Shaping a helical minibinder against RecX

The site on RecX, a regulatory protein from Selenomonas, poses a problem of mixed chemistry. Tryptophans, phenylalanines and other greasy side chains lie beside small polar residues and exposed loop backbone, so a binder must bury hydrocarbon without stranding groups that need water or a hydrogen bond. Every structure and binding effect described here is computed, and none is measured.

The target sequence, possibly one domain of the protein, is: MENRLLQDIAEYVEEHYWYSDRQNKIREQFKDVRFSVSVINKESWSERLKNKFDFIFAHMEDTFTQRLWKVIKQKGLSDVEVYKRANLDRRLFSKMRKEKSYKPSKNTALAIVIALELDKAAADDLLSRAGFALSGGNKDDVIIRYFIEHKQYDINIINEVLDYYGFPILGERKS

The 79-residue starting binder is: SHEKMLDATEKRAKKIIEKNKDNLGKMMDKLYVLVVKQMGKLAQIAKKEGTKKAKKEVREAKKELIARVIKLVDEFLAQ

A model of the two together, with the target as the first chain:
């Protein structure tokens, strides 16, 4: 595992994890903010949140599995390629093909996101269909967000980093 | 029937806003996570019941959920 990668991830965690030392120092600097309502662009913030929800709402007709099959087809992948990349058992994919309303665990959903090489928007869309989201309050979610944003989709490298930080790895694993 | 879930979600959203009013990015992220989770629960109900009436009710509940959370954010930002 490359020392540069671990350094880049550590810096990313300091900037994006809500409870990092850096984020704690930022909160200390601004805890006595006396502010200016005129400085806040409230329409921008509410509009951003509404746009995220409108995107999810517009795509609600497909379940996680229904959207998954469309993405696999669109990317020209096979089920074999996807579950192998995700370190998942083929029987899980057989089950998902039979059960349209199957809801994966978050671990499984994330492994699939990585296997499909989804960008942040497409990852958020697919995860949302199972009721999941990546959060700045979870250090493992921040680590996974790093890999998605930097388009680095080798699940074995991601799992080495997750293990280094003491988190469960993605996929069904064994060795 | 869905009103209990909508009320509970609104209560949670109010707490998120109150506890995070000093960090809009964190507040919005937590509200997003909350709504995504509840939308997933509603989607499962629609699939299990399967009737056209149940699907319509779930669709309306999803719209109402979004509307309530956006209203709370707008009210907070107007302060």
């Amino acid at each position: 595992m490359e020392n540069r990668l671990l350094q880049d991830i550590a810096e990313y965690v300091e900037e994006h994890y809500w409870y990092s030392d850096r984020q704690n120092k930022i909160r200390e600097q601004f805890k006595d903010v006396r502010f200016s309502v005129s400085v806040i662009n409230k329409e921008s913030w509410s509009e951003r949140l509404k746009n995220k929800f409108d995107f999810i709402f517009a795509h609600m007709e497909d379940t996680f599995t229904q959207r998954l099959w469309k993405v696999i087809k669109q990317k020209g992948l096979s089920d074999v390629e996807v579950y192998k990349r995700a370190n998942l058992d083929r029987r899980l994919f057989s089950k998902m093909r039979k059960e349209k309303s199957y809801k994966p665990s978050k671990n499984t959903a994330l492994a699939i996101v990585i296997a499909l090489e989804l960008d942040k928007a497409a990852a958020d869309d697919l995860l949302s269909r199972a009721g999941f989201a990546l959060s700045g309050g979870n250090k493992d979610d921040v680590i996974i967000r790093y890999f998605i944003e930097h388009k680095q989709y080798d699940i074995n490298i991601i799992n080495e980093v997750l293990d280094y930080y003491g988190f469960p790895i993605l996929g069904e694993r064994k060795s | 029937s869905h009103e209990k879930m909508l009320d509970a979600t609104e209560k949670r959203a109010k707490k998120i806003i109150e506890k995070n009013k000093d960090n809009l990015g964190k507040m919005m992220d937590k509200l997003y996570v909350l709504v995504v989770k509840q939308m997933g629960k509603l989607a499962q109900i629609a699939k299990k019941e399967g009737t056209k009436k149940a699907k319509k009710e779930v669709r309306e509940a999803k719209k109402e959920l979004i509307a309530r959370v956006i209203k709370l954010v707008d009210e907070f930002l107007a302060q």

Each step modifies the running best, initially this starting binder, and is compared with it. Replaced residues belong to the binder, and the partners they touch belong to the target.

Should we expect leucine 24 to phenylalanine and valine 35 to arginine to boost binding? The old residues rest on Trp45 and Phe53, respectively. No, expect a decline. No reliable complex emerges, perhaps because a long, charged arginine fits poorly where valine meets a ring.

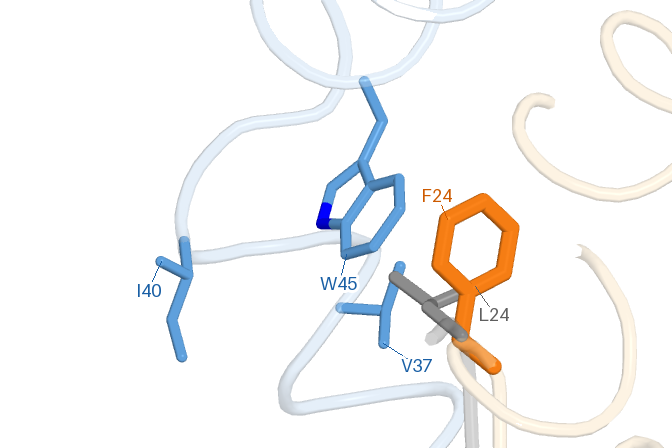
Leucine 24 to phenylalanine is shown near target Ile40 and Trp45, with the old side chain gray, the new orange and target residues blue. Only one of the repeated predictions is pictured each time, with dashes for its possible hydrogen bonds; the text follows the consensus of the predictions, so the two can differ.

Good or bad for binding: lysine 26 to alanine, aspartate 29 to serine and arginine 59 to glutamate? The first two touch Trp18, the aspartate also hydrogen-bonds to the Gly136 backbone, and the arginine lies against Phe57. Bad, by prediction. The binder's placement becomes uncertain, possibly because two shortened side chains leave Trp18 uncovered.

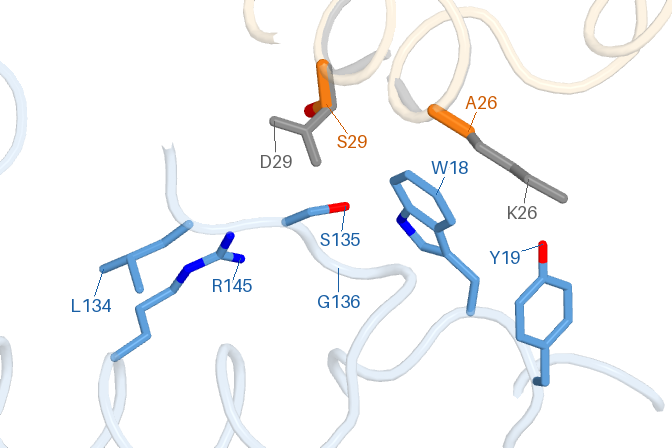
Aspartate 29 to serine and lysine 26 to alanine are overlaid on the earlier pose near target Trp18 and Gly136.

Are lysine 26 to glutamine, methionine 28 to serine and tyrosine 32 to proline favourable together? The lysine meets Trp18, the methionine Trp45 and Leu49, and the tyrosine Lys52, Phe53, Ile56 and Ala133. No, they are predicted to be unfavourable, leaving no dependable pose. Proline is a natural suspect, since it removes a broad ring and disrupts helical hydrogen bonding.

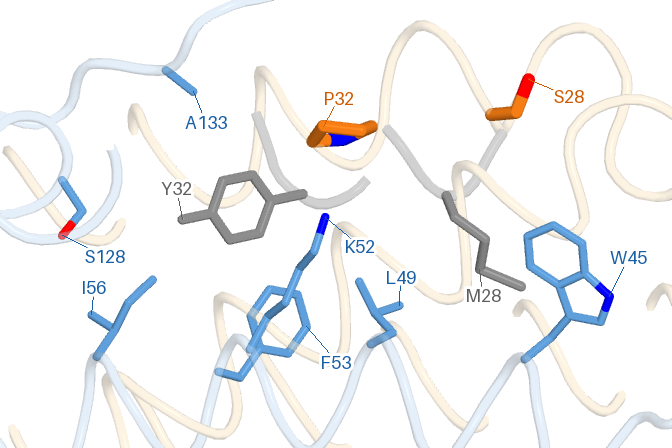
Tyrosine 32 to proline and methionine 28 to serine are overlaid on the earlier pose near target Trp45, Leu49 and Phe53.

True or false: leucine 24 to valine, lysine 63 to phenylalanine and aspartate 74 to leucine would cost some binding? The originals touch Trp45, touch Phe57 and hydrogen-bond to Ser46, respectively. True, a loss is predicted. The arrangement is unresolved, but leucine cannot supply that hydrogen bond, and valine may fall short of Trp45.

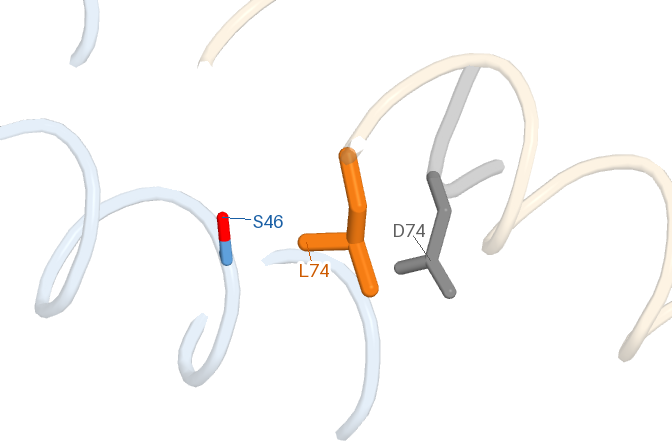
Aspartate 74 to leucine is shown beside target Ser46.

Suppose glycine 25 to glutamate and valine 36 to alanine were present. The glycine grazes Trp45, while the valine nestles against Ser128, Gly131 and Phe132. Would this be a poorer binder? Yes, a poorer one in the model, with no trustworthy pose. Alanine may leave the valine's niche underfilled.

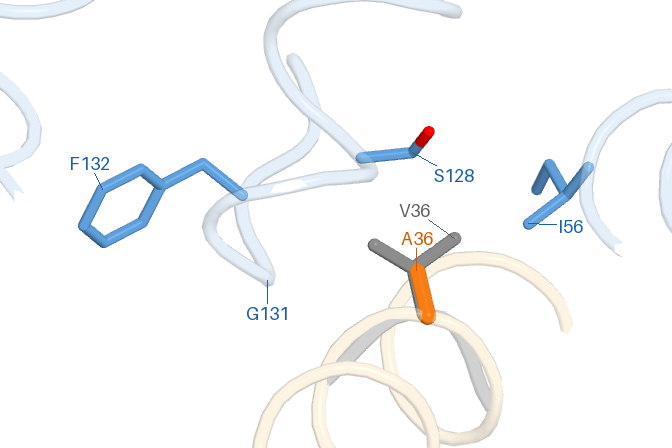
Valine 36 to alanine is overlaid on the earlier pose near target Ser128, Gly131 and Phe132.

Should we expect a boost from glycine 25 to glutamate, glutamine 44 to glutamate and arginine 59 to glutamate? The glycine skims Trp45, the glutamine brushes Ser101 and Lys103, and the arginine rests on Phe57. No, expect little change, so the running best stays. Glu25 meets Trp45 and forms a salt bridge with Arg48, but Glu44 finds no lasting partner and Glu59 only grazes Phe57 and Met60. Gains may offset losses. Tolerance of Glu25 also casts suspicion on alanine in the previous step.

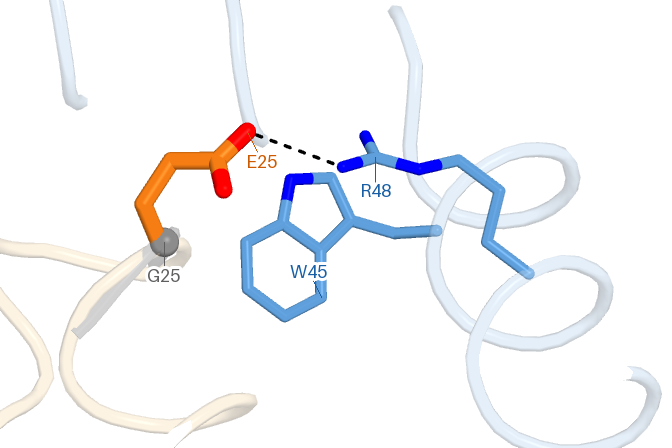
Glycine 25 to glutamate is shown beside target Trp45 and Arg48.

Good or bad: glycine 25 to tyrosine, lysine 62 to leucine and leucine 77 to alanine? The glycine is near Trp45, the lysine lies across Phe57 and Met60, and the leucine meets Lys42. Bad for predicted binding. With no credible pose, the cause is unclear, though both shortened side chains may lose reach.

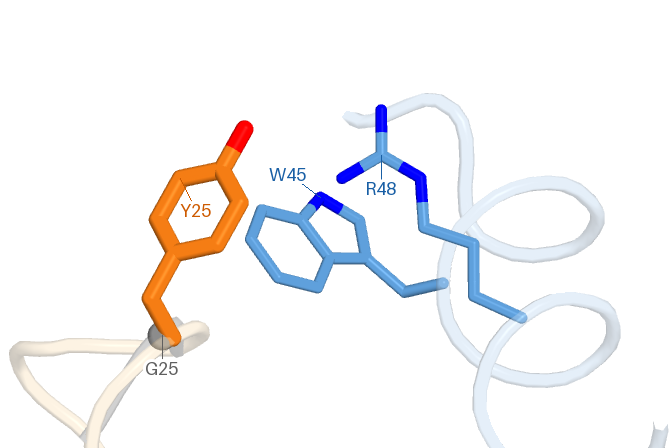
Glycine 25 to tyrosine is overlaid on the earlier pose near target Trp45 and Arg48.

Could methionine 28 to phenylalanine and lysine 37 to arginine be favourable? The methionine covers Trp45 and Leu49, and the lysine hardly reaches Gly131. They are predicted to be neutral and are not kept. Both new residues retain the old partners, probably because each preserves the original greasy or basic character.

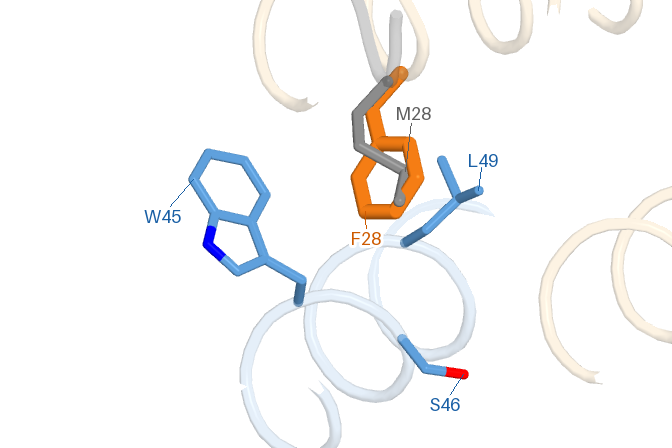
Methionine 28 to phenylalanine is shown beside target Trp45 and Leu49.

True or false: leucine 24 to tyrosine and lysine 62 to phenylalanine would cost some binding? The leucine touches Trp45, and the lysine Phe57 and Met60. False, a gain is predicted, and this becomes the running best. The old partners remain, while Tyr24 adds Ser38 and Lys42 and Phe62 adds Ile56. Either ring could help by burying more surface.

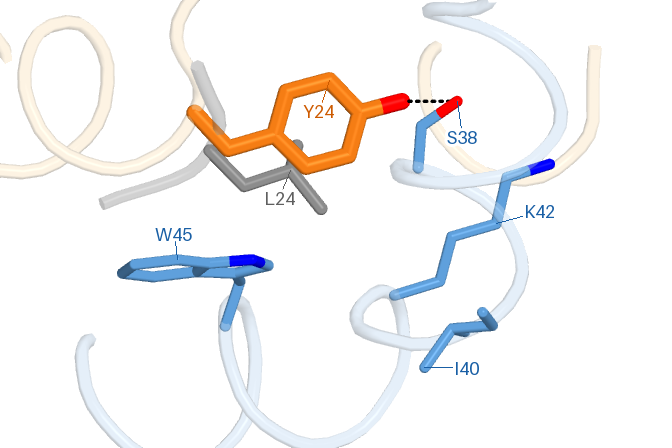
Leucine 24 to tyrosine is shown among target Ser38, Lys42 and Trp45.

Suppose methionine 28 to phenylalanine, valine 36 to alanine and methionine 39 to phenylalanine came next. Met28 and Val36 have their original partners, and Met39 now touches Ile56 and Ser128. Would binding be poorer? Yes, predicted binding falls and the pose becomes doubtful. Since Phe28 was tolerated earlier, a gap at 36 or crowding at 39 seems likelier.

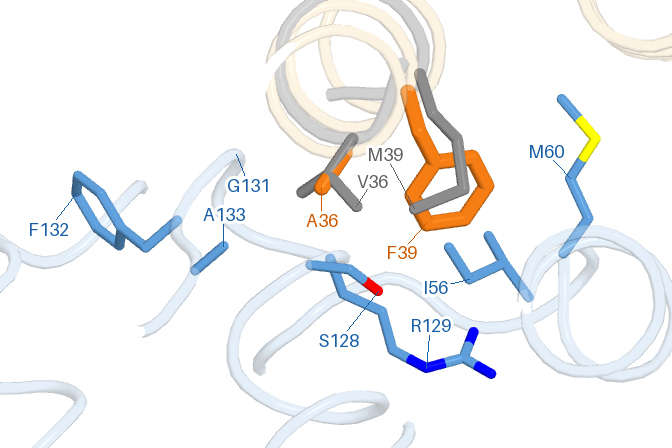
Methionine 39 to phenylalanine and valine 36 to alanine are shown near target Ile56, Ser128 and Phe132.

Should we expect a boost from lysine 26 to asparagine, valine 36 to aspartate and glycine 40 to glutamine? The lysine leans on Trp18, the valine occupies its niche by Phe132, and the glycine skims Gly131. No, expect a steep decline. No convincing complex forms, plausibly because burying aspartate is costly and glutamine needs more room than glycine.

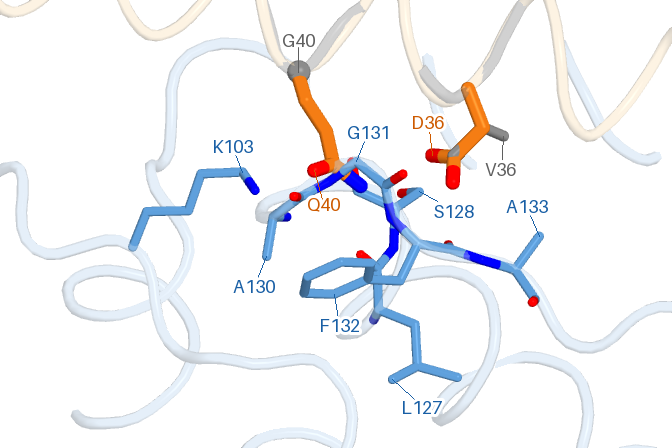
Valine 36 to aspartate and glycine 40 to glutamine are overlaid on the earlier pose near target Ser128, Gly131 and Phe132.

Good or bad: isoleucine 66 to tyrosine and isoleucine 70 to valine? The first touches Phe53 and Phe57, and the second Leu49, Lys50 and Phe53. Very bad, by prediction, with placement unresolved. Enlarging one side chain while trimming its neighbour may spoil a close fit around Phe53.

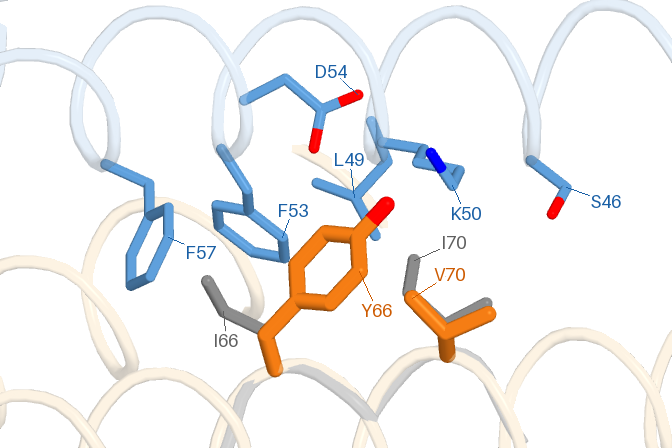
Isoleucine 66 to tyrosine and isoleucine 70 to valine are overlaid on the earlier pose near target Leu49, Phe53 and Phe57.

Are valine 35 to isoleucine, lysine 37 to methionine and phenylalanine 62 to leucine favourable? The valine meets Phe53, the lysine grazes Gly131, and the phenylalanine covers Ile56, Phe57 and Met60. No, they are predicted to be strongly unfavourable, and no reliable pose survives. Leucine at 62 has now accompanied two losses, hinting that shape matters beyond greasiness, though crowding at 35 is also possible.

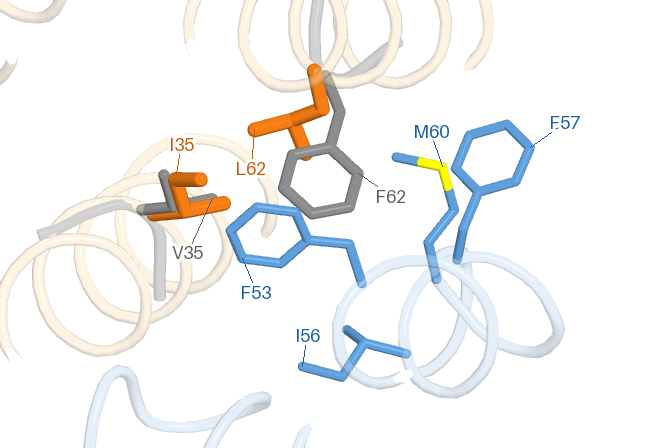
Phenylalanine 62 to leucine and valine 35 to isoleucine are overlaid on the earlier pose near target Phe53, Phe57 and Met60.

True or false: tyrosine 24 to threonine, tyrosine 32 to aspartate and lysine 47 to glutamate would cost binding? Tyr24 touches Ser38, Lys42 and Trp45, Tyr32 spans Lys52, Phe53, Ile56 and Ala133, and Lys47 meets Thr63 and Ser101. True, the predicted loss is large. The pose is uncertain, but removing two rings and placing an acid against hydrophobic residues probably contributes.

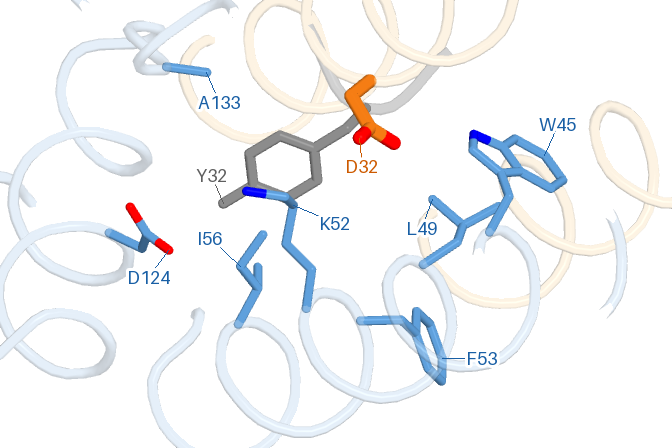
Tyrosine 32 to aspartate is shown near target Lys52, Phe53, Ile56 and Asp124.

Suppose valine 33 to tyrosine, methionine 39 to asparagine and lysine 47 to isoleucine were present. The valine brushes Ala133 and Ser135, the methionine meets Ile56 and Ser128, and the lysine Thr63 and Ser101. Would this be a poorer binder? No, it is predicted to be better and becomes the running best. Tyr33 spreads over Trp18, Ala133, Leu134 and Ser135, Asn39 hydrogen-bonds to Ser128, and Ile47 keeps the lysine's partners. The binder's Asp29 also gains a salt bridge with target Arg145. Fuller coverage of the loops may help, although no replacement is tested alone.

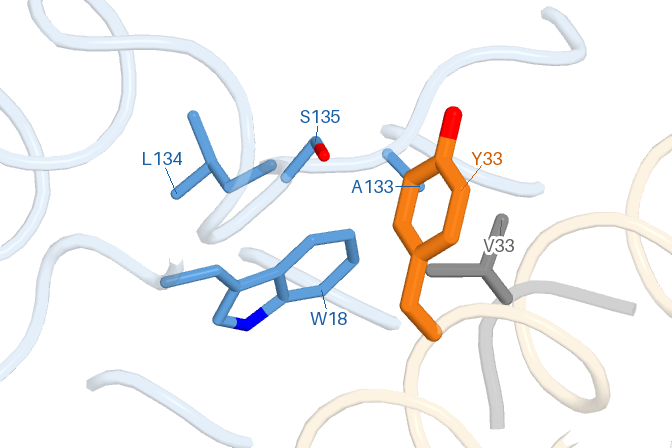
Valine 33 to tyrosine is shown against target Trp18, Ala133, Leu134 and Ser135.

Should we expect a boost from tyrosine 24 to glutamine, tyrosine 33 to glutamate and valine 36 to isoleucine? Tyr24 now rests on Trp45, Tyr33 on Trp18 and the Ala133 loop, and Val36 on Ala133. No, expect a sharp decline. Gln24 trades Trp45 for a hydrogen bond to Ser38, and Glu33 only skims Ala133 and Ser135. Ile36 adds Ile56, Ser128 and Phe132, but this apparently cannot offset losing the rings' contacts with both tryptophans.

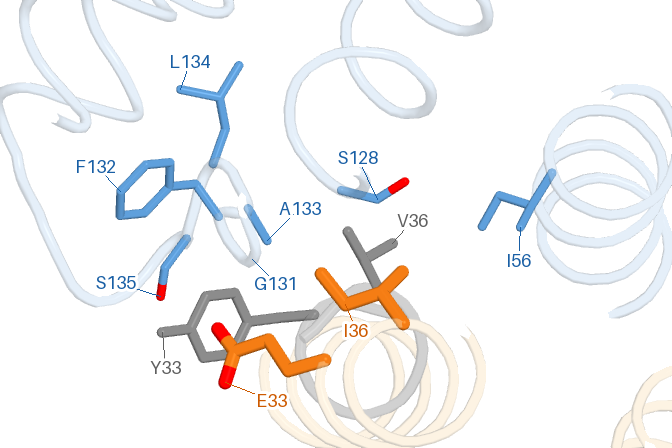
Valine 36 to isoleucine and tyrosine 33 to glutamate are shown near target Ile56, Phe132, Ala133 and Ser135.

Good or bad: valine 36 to threonine, phenylalanine 62 to methionine and leucine 77 to tyrosine? The valine touches Ala133, the phenylalanine Ile56, Phe57 and Met60, and the leucine Lys42. Good, by prediction, and all three are kept. Tyr77 reaches Trp45, which may help, and Thr36 preserves valine's shape while touching its surroundings only lightly. Met62 retains just Met60, and the binder's Asn39 loses its hydrogen bond to Ser128, so contacts explain the gain only partly.

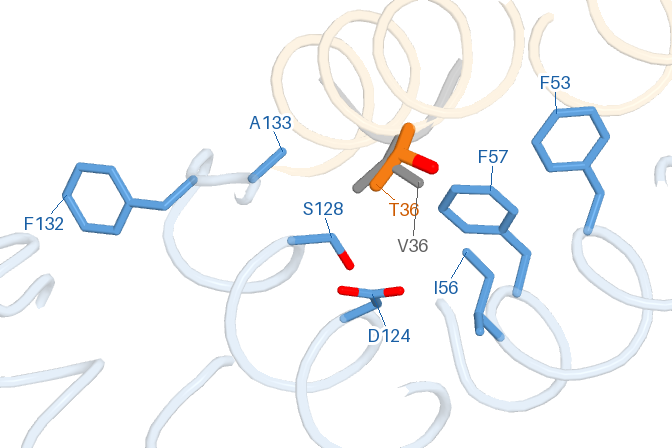
Valine 36 to threonine is shown near target Phe53, Ile56, Ser128 and Ala133.

This design is the overall best, with a confidently modelled interface and far better predicted binding than the start. It carries Tyr24, Tyr33, Thr36, Asn39, Ile47, Met62 and Tyr77.

Its sequence is: SHEKMLDATEKRAKKIIEKNKDNYGKMMDKLYYLVTKQNGKLAQIAIKEGTKKAKKEVREAMKELIARVIKLVDEFYAQ

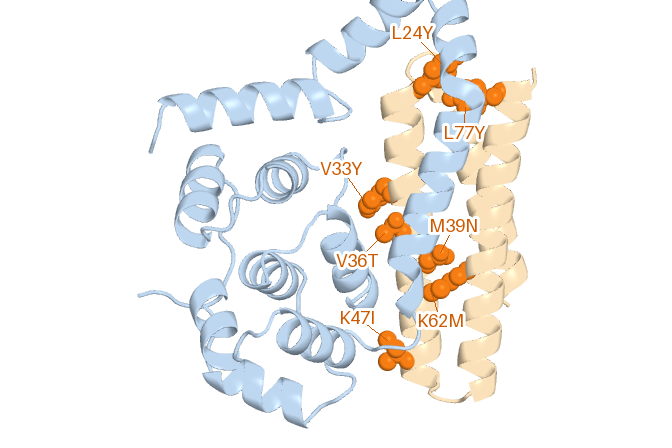
The final complex is shown with the target pale blue, the binder pale orange and side chains that differ from the start as orange spheres.

The predictions favor covering the target's aromatic residues. Binder Tyr24, Met28 and Tyr77 meet target Trp45, while binder Lys26, Lys30 and Tyr33 cover target Trp18. Around target Phe53, they favor keeping the binder's Tyr32 ring and the compact hydrophobic Val35 and Ile66, with Ile70 alongside. Position 62 appears suited to methionine or phenylalanine against target Met60, and position 36 to a small branched residue, valine or threonine.

Polar groups are favored where they have partners: binder Asp29 with target Trp18 and Arg145, the Tyr32 hydroxyl with target Asp124, and binder Asp74 with target Ser46. The predictions discourage proline at 32, charges at 32, 33, 35 or 36, alanine at 36, leucine at 62 and trading the ring at 24 for a smaller polar residue. Because replacements always came in groups, each preference remains an inference.